Biochemist: The target is a peptidoglycan recognition protein family protein from the Terrabacteria group, possibly a single domain of it: GVSPNRSDRQGNVRLFIVHHYAGTQDPESAWKRSMSSNDRSVSPNYQVNADGSVFEIVPPDRFRAWTTGTIDHQAVTCETQNTSGAPTWGISRESHEAIAHLIAWAAQRYGFPIQRGQVDDGNVVEVPG

The starting binder is a nanobody, numbered sequentially: QVQLVESGGGLVQAGGSLRLSCAVSGRFFSLFNMGWFRQAPGKEREFVAGIRRSRGTSYVADSAKGRFTISRDNAKNSVYLQMDSLKPEDTALYYCAASVIETPSRRLPERTVHYWGQGTQVTVSS

Backbone model:
């Protein structure tokens, strides 16, 4: 289903944001947390798992996710499973390929260039764990 | 860029067979769950068959079960729909579809589809 942790999108998508889990939590547990409503409700548009599989949590066309704050209105966001904790915060090769596809797809669908940077000077932003 | 190009449609008599092909361009084929949908005149588009990216696990809709088979060839970046024992009600525009999204559903949910082909017409005469 679609996570209740969502808002109607009020803006044009120009960013793809890669956010780490900041941990190695298994995909099912991460999915359940994103589907739960509580005081700290959070969600990405996409959950990227270490085996390269992708769960859609919040469909990005009509809805913003609750990942990084109000900038989410301008973004498609994903949260990616880490393979190791601090300070390395590893990401698997399979996850990198899935993320590369999601970036390419979003850039084409929403019409923005693939330029790595920050929210004020780029279109692909990574928030490490 | 990813493009899906269907071929193999045509006119066939009831009881006959056709094989549809979908060629997928670009470097991401191995990430895709693939499927076939069809749309008959005046009807909504419906799921026909799907095949998972890993291990090639497949599922065929009840209306086509036992008559249609989906397969994939990763070396050729292609997906196929073998259609046997065709009936006039199989007449439709057939679309190839691709998604990276995993769901618990055995079918490929239409709303998760990232890429569509332009379709190939299948017409089954009585």
């Amino acid at each position: 289903g679609v996570s209740p942790n969502r808002s109607d999108r009020q803006g044009n998508v120009r960013l793809f944001i890669v956010h780490h889990y900041a941990g190695t939590q298994d995909p099912e547990s991460a999915w359940k947390r994103s589907m739960s409503s509580n005081d700290r409700s959070v969600s990405p548009n996409y959950q990227v798992n270490a085996d390269g599989s992708v769960f859609e949590i919040v469909p990005p066309d009509r809805f913003r996710a609750w990942t990084t704050g109000t900038i989410d209105h301008q973004a498609v966001t994903c949260e990616t499973q880490n393979t190791s904790g601090a300070p390395t915060w590893g990401i698997s090769r399979e996850s990198h390929e899935a993320i590369a596809h999601l970036i390419a797809w979003a850039a084409q669908r929403y019409g923005f260039p693939i330029q790595r940077g920050q929210v004020d000077d780029g279109n692909v932003v990574e928030v490490p764990g | 860029q990813v493009q899906l190009v269907e071929s193999g449609g045509g006119l066939v008599q009831a009881g006959g067979s056709l094989r549809l092909s979908c060629a997928v361009s670009g470097r991401f084929f191995s990430l895709f769950n693939m499927g076939w949908f069809r749309q008959a005149p005046g009807k909504e588009r419906e799921f026909v068959a799907g095949i998972r990216r890993s291990r090639g696990t497949s599922y065929v809709a009840d209306s086509a079960k036992g008559r249609f088979t989906i397969s994939r060839d990763n070396a050729k970046n292609s997906v196929y729909l073998q259609m046997d024992s065709l009936k006039p009600e199989d007449t439709a525009l057939y679309y190839c579809a691709a998604s990276v999204i995993e769901t618990p559903s055995r079918r490929l949910p239409e709303r998760t589809v990232h890429y569509w082909g332009q379709g190939t017409q299948v017409t089954v005469s009585s």

Structural biologist: All the structures and effects we discuss are computed predictions, plausible but never verified by measurement.

Biochemist: The binder's Phe32, in CDR1, rests against the target's His101. Does asparagine in its place favour binding or disfavour it?

Structural biologist: It strongly disfavours it in the prediction. No reliable binding arrangement emerges, probably because a small polar amide cannot replace a ring lying against histidine.

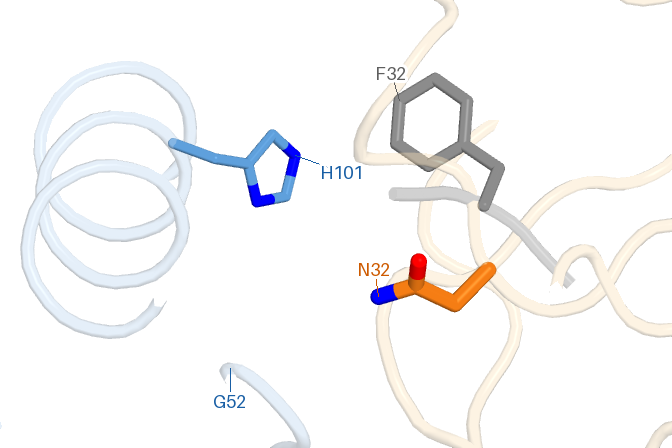
Asparagine in place of Phe32, overlaid on the earlier pose near target Gly52 and His101, with the old side chain gray, the new one orange and the target's residues blue. In every panel, a dashed line is a polar contact in that particular model; the text counts only contacts that most of the models share.

Biochemist: Ser58, in the binder's CDR2, makes no consistent target contact. Is threonine there an upgrade?

Structural biologist: No, more of a predicted sidegrade. Threonine stays clear of the target too.

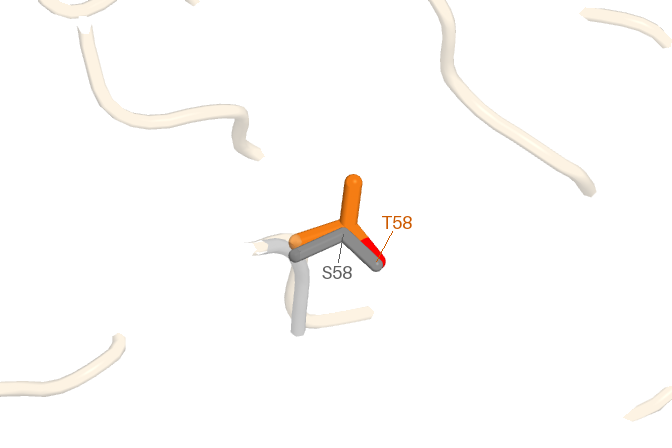
Threonine in place of Ser58, with no target residue close enough to draw.

Biochemist: Is arginine in place of Phe32, the ring against target His101, worth synthesizing for tighter binding?

Structural biologist: No, it probably binds far worse. The model finds no convincing complex, suggesting that a flexible, charged chain is a poor substitute for the ring.

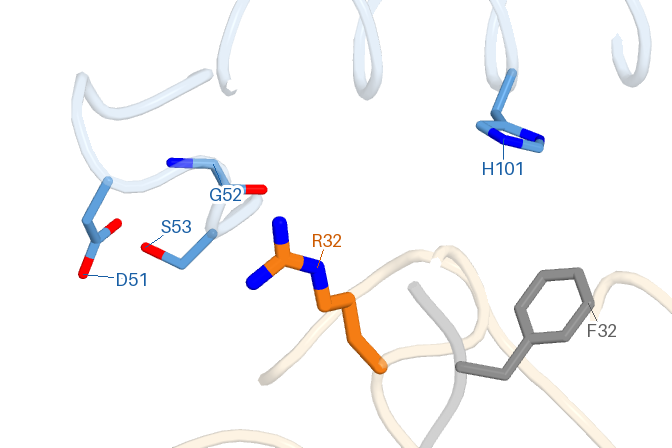
Arginine in place of Phe32, near target Asp51, Gly52, Ser53 and His101.

Biochemist: The next candidate has glycine in place of Phe28, tryptophan in place of Val113 and phenylalanine in place of His114. Phe28 touches target Ala100 and His101, Val113 has no steady partner, and His114 meets target Trp105. Do these weaken the interaction?

Structural biologist: No, the predicted interaction tightens, and this becomes the baseline. The binder shifts: Gly28's backbone hydrogen-bonds to target Glu97, Phe114 lies against Trp105, and Trp113 finds no lasting contact. The binder's Leu31 trades His101 for Gly52 and Ala98, its Arg53 gains a salt bridge to Asp51, and its Arg27 loses one to Glu97. Removing Phe28's bulk may permit the shift, but no single substitution can take the credit.

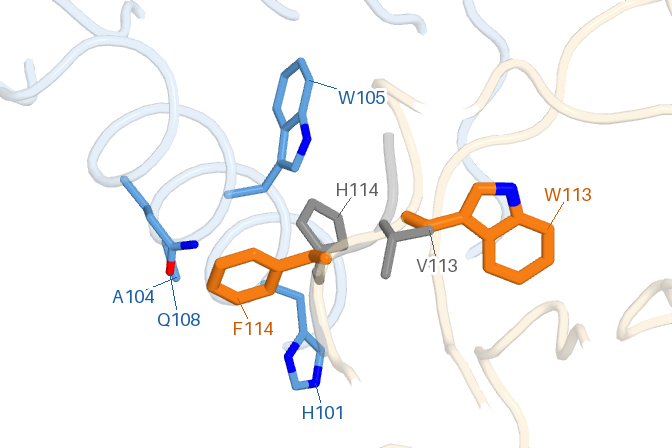
Phenylalanine in place of His114 and tryptophan in place of Val113, with the old binder overlaid on the new pose, near target His101, Ala104, Trp105 and Gln108.

Biochemist: Take lysine in place of Gly28, leucine in place of Phe32 and tyrosine in place of Phe114, whose target partners are Glu97, His101 and Trp105 respectively. Is this a poorer binder than the baseline?

Structural biologist: Yes, a far poorer one in the model, with no dependable placement. Losing the ring at 32 is a suspect, though the three effects are entangled.

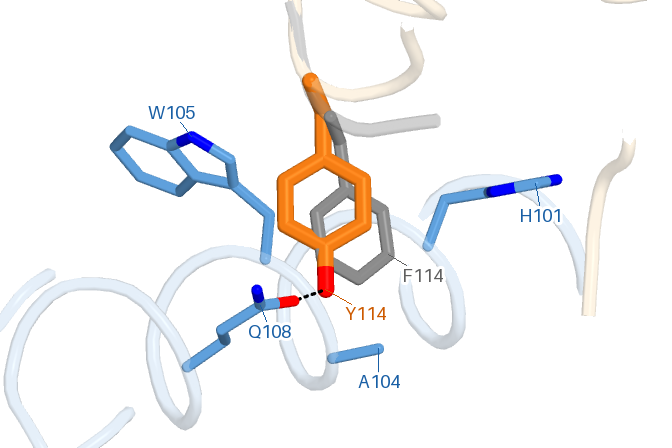
Tyrosine in place of Phe114, near target His101, Ala104, Trp105 and Gln108.

Biochemist: The binder's Arg27 now only grazes target Glu97 and His101. Does lysine there make a stronger binder or a weaker one?

Structural biologist: Neither; predicted binding is equivalent. Lysine keeps the charge and brushes the same residues.

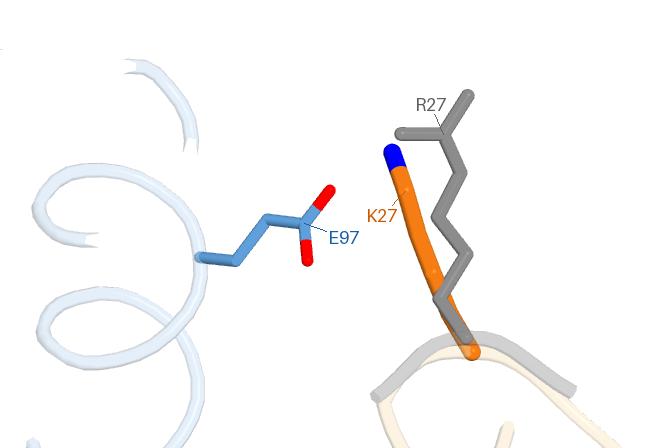
Lysine in place of Arg27, near target Glu97.

Biochemist: Consider tryptophan in place of Phe32, asparagine in place of Arg53 and tyrosine in place of Phe114. The rings meet target His101 and Trp105, while Arg53 touches target Ser53 and holds Asp51 by a salt bridge and a hydrogen bond. Is binding favoured or disfavoured?

Structural biologist: Heavily disfavoured, the model suggests, and no credible complex forms. Crowding at 32 or the removal of the arginine could be responsible, but neither is isolated.

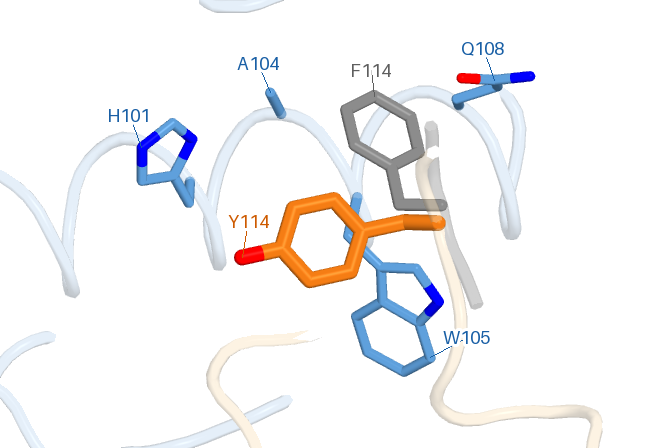
Tyrosine in place of Phe114, beside target His101, Ala104, Trp105 and Gln108.

Biochemist: Is asparagine in place of Arg27, with its glancing contacts to target Glu97 and His101, an upgrade?

Structural biologist: No, another predicted sidegrade. Asparagine just skims His101, so the positive charge seems dispensable in this pose.

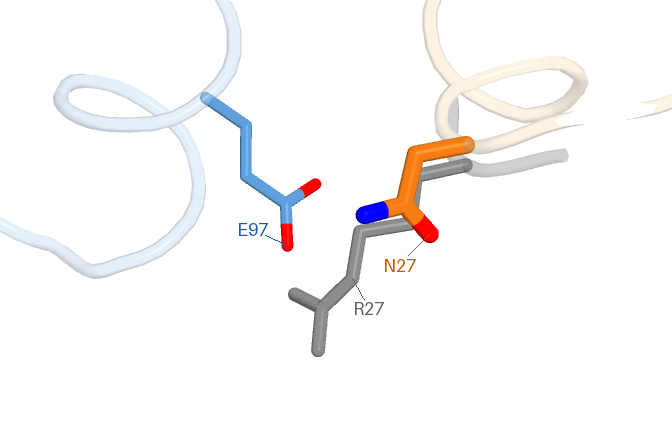
Asparagine in place of Arg27, near target Glu97.

Biochemist: Would restoring histidine in place of Phe114, against target Trp105, be worth synthesizing?

Structural biologist: Probably not; predicted binding looks unchanged. Histidine also lies against Trp105, although the binder's Arg111 loses a backbone hydrogen bond to that residue. Either ring serves, so the earlier gain probably owes more to Gly28, Trp113 or both.

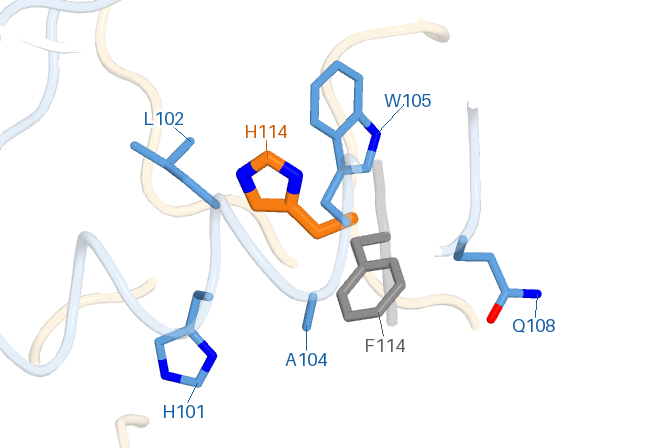
Histidine in place of Phe114, near target His101, Ala104, Trp105 and Gln108.

Biochemist: Ile101, in the binder's CDR3, nestles against target Tyr46. Does aspartate there weaken the interaction?

Structural biologist: Yes, it weakens the predicted interaction. Aspartate gives up a hydrophobic contact and brings negative charge close to target Glu56, which likely repels it. New hydrogen bonds from the binder's Thr103 to the backbone of Val54 and Glu56 apparently cannot compensate.

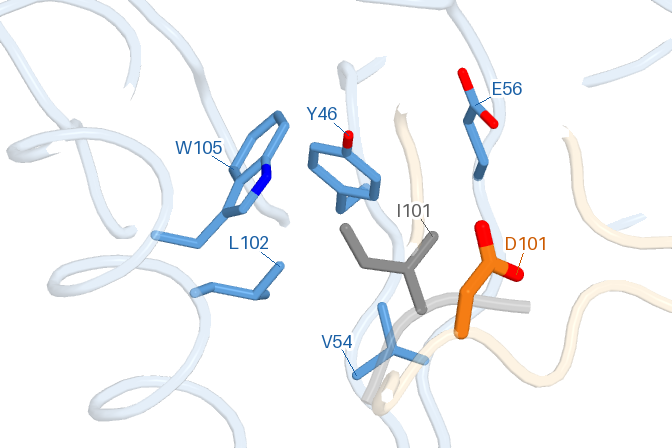
Aspartate in place of Ile101, near target Tyr46, Val54, Glu56, Leu102 and Trp105.

Biochemist: Pro104, in the same loop, has no regular target contact. Does alanine there make a poorer binder?

Structural biologist: No, a better one by prediction, and it becomes the baseline. Alanine only brushes target Gly1, and the binder's Arg53 loses its salt bridge to Asp51, so contacts hardly explain the gain. Perhaps the loop settles more easily without proline's rigid ring.

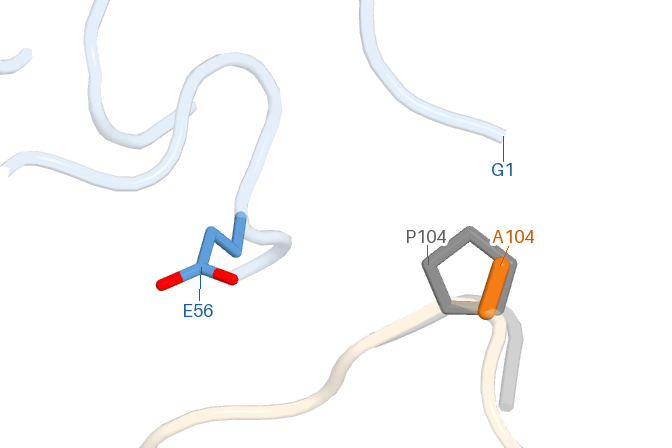
Alanine in place of Pro104, near target Gly1 and Glu56.

Biochemist: The binder's Glu102 touches target Phe55 and makes backbone-to-backbone hydrogen bonds with Val54 and Glu56. Is tyrosine there stronger or weaker?

Structural biologist: Much weaker, as modelled. Tyrosine keeps Val54 and Phe55 but loses the bond to Glu56. The binder's Ile101 also leaves Leu102, and its Thr103 leaves Glu56. The bulky ring may disturb the loop's alignment along this target strand.

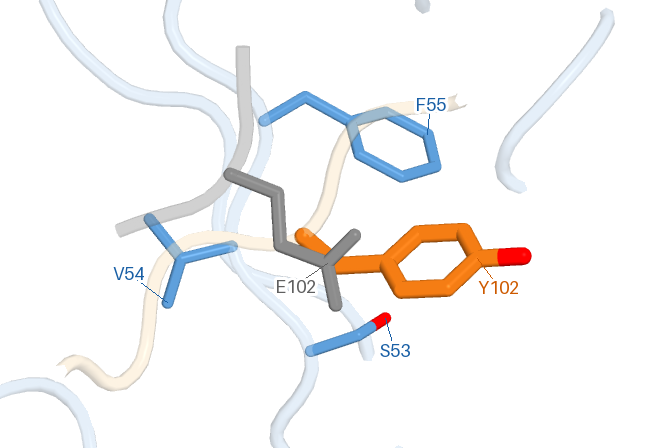
Tyrosine in place of Glu102, near target Ser53, Val54 and Phe55.

Biochemist: Next come tyrosine in place of both Gly28 and Phe32, and threonine in place of Arg53. The originals contact the target's Glu97, His101 and Asp51 backbone respectively. Does this favour binding?

Structural biologist: It sharply disfavours predicted binding, leaving no trustworthy pose. Extra bulk in CDR1 may not fit against the target helix, but I cannot separate that from losing Arg53.

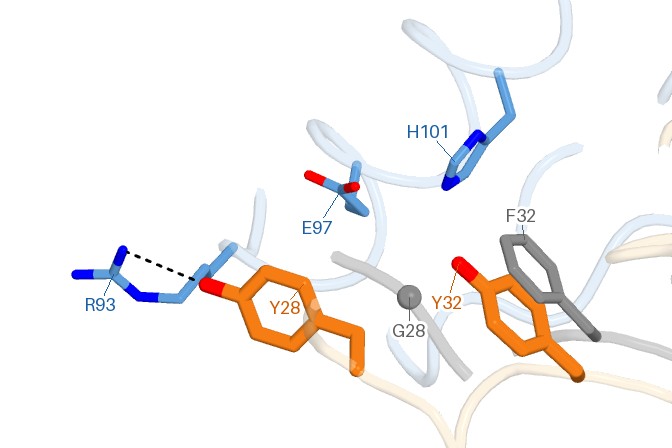
Tyrosine in place of Gly28 and Phe32, near target Arg93, Glu97 and His101.

Biochemist: What about isoleucine in place of Leu31, arginine in place of Glu102 and phenylalanine in place of Tyr115? Leu31 touches target Gly52, Glu97 and Ala98, Glu102 pairs with the strand, and Tyr115 hydrogen-bonds to and rests on His101. An upgrade?

Structural biologist: No, a large predicted downgrade. Ile31 trades Gly52 for His101, and Phe115 touches His101 and Trp105 but lacks the hydrogen-bonding hydroxyl. Arg102 gains a salt bridge to target Glu28 yet, like tyrosine, loses the backbone bond to Glu56. That shared loss is suggestive, though any of the three could contribute.

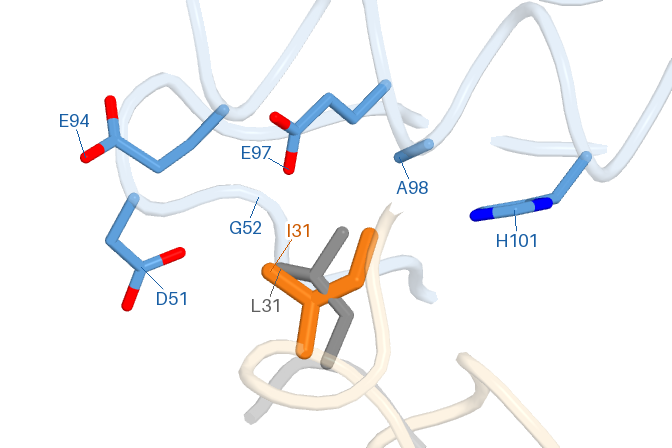
Isoleucine in place of Leu31, near target Gly52, Glu97, Ala98 and His101.

Biochemist: Is leucine alone in place of Phe32, the partner of target His101, worth synthesizing?

Structural biologist: No, it probably binds far worse. Leucine makes no steady contact, the binder's Arg27 loses a backbone hydrogen bond to His101, and its Leu31 leaves Ala98. Hydrophobicity alone seems insufficient; the flat ring probably matters.

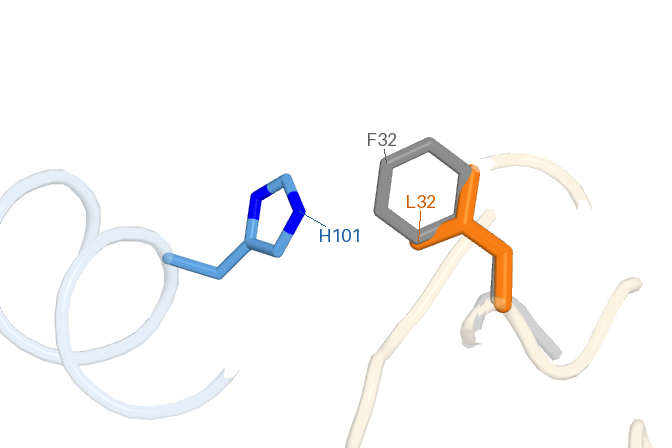
Leucine in place of Phe32, near target His101.

Biochemist: The binder's Thr112, in CDR3, just skims target Trp105. Does valine there weaken the interaction?

Structural biologist: No, the computed interaction tightens, giving a new baseline. Valine lightly touches Trp105 and Glu56, and the binder's Arg53 regains its salt bridge to Asp51. A methyl may suit the tryptophan's surroundings better than a hydroxyl, though such faint contacts explain little.

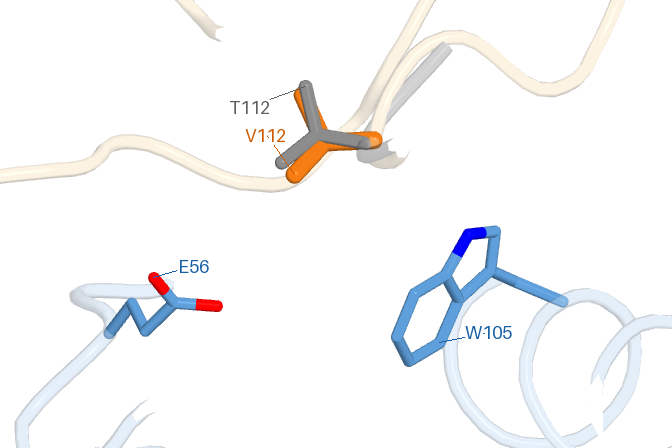
Valine in place of Thr112, near target Glu56 and Trp105.

Biochemist: On this baseline, Ser58 still has no steady target partner. Does threonine in its place make a poorer binder?

Structural biologist: No, an equivalent one in the prediction. Threonine again makes no stable contact, so serine stays.

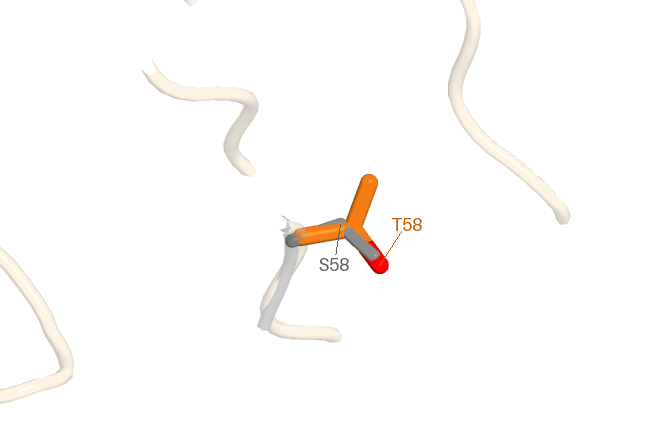
Threonine in place of Ser58, with no target residue near enough to show.

Biochemist: Which design comes out best?

Structural biologist: The one carrying Gly28, Ala104, Val112, Trp113 and Phe114, with a confidently modelled interface and far better predicted binding than the start: QVQLVESGGGLVQAGGSLRLSCAVSGRGFSLFNMGWFRQAPGKEREFVAGIRRSRGTSYVADSAKGRFTISRDNAKNSVYLQMDSLKPEDTALYYCAASVIETASRRLPERVWFYWGQGTQVTVSS

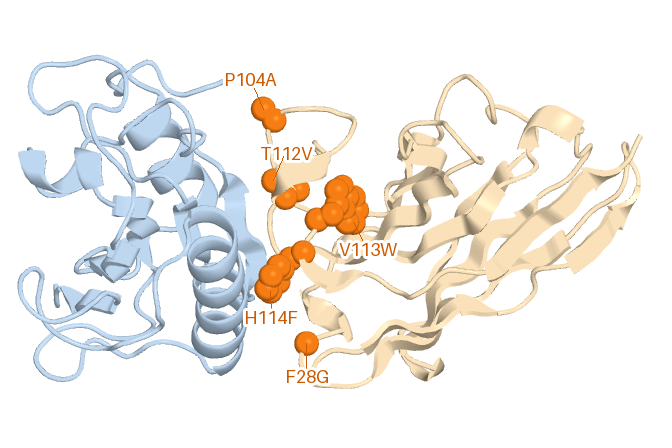
The whole final complex, with the target pale blue, the binder pale orange and side chains that differ from the start as orange spheres.

Biochemist: So what does this target want from a binder?

Structural biologist: The predictions favour covering the helix bearing His101 and Trp105 while pairing with the strand from Val54 to Glu56. On the helix, that means the binder's Phe32 and Tyr115 against His101, Leu31 beside Ala98, and phenylalanine or histidine at 114 against Trp105. Along the strand, they favour Val100 against Val54, a hydrophobic Ile101 reaching Tyr46, and Glu102 with both backbone bonds intact. The binder's Arg53 and Arg111 complement the acidic Asp51 and Glu56.

At the edges, they favour alanine over proline at binder position 104, valine over threonine at 112, and keeping Gly28 and Trp113 together, while 27 and 58 tolerate the substitutions tried. They argue against replacing Phe32, placing negative charge at binder position 101, or putting a bulky residue at 102 that may disrupt the strand pairing.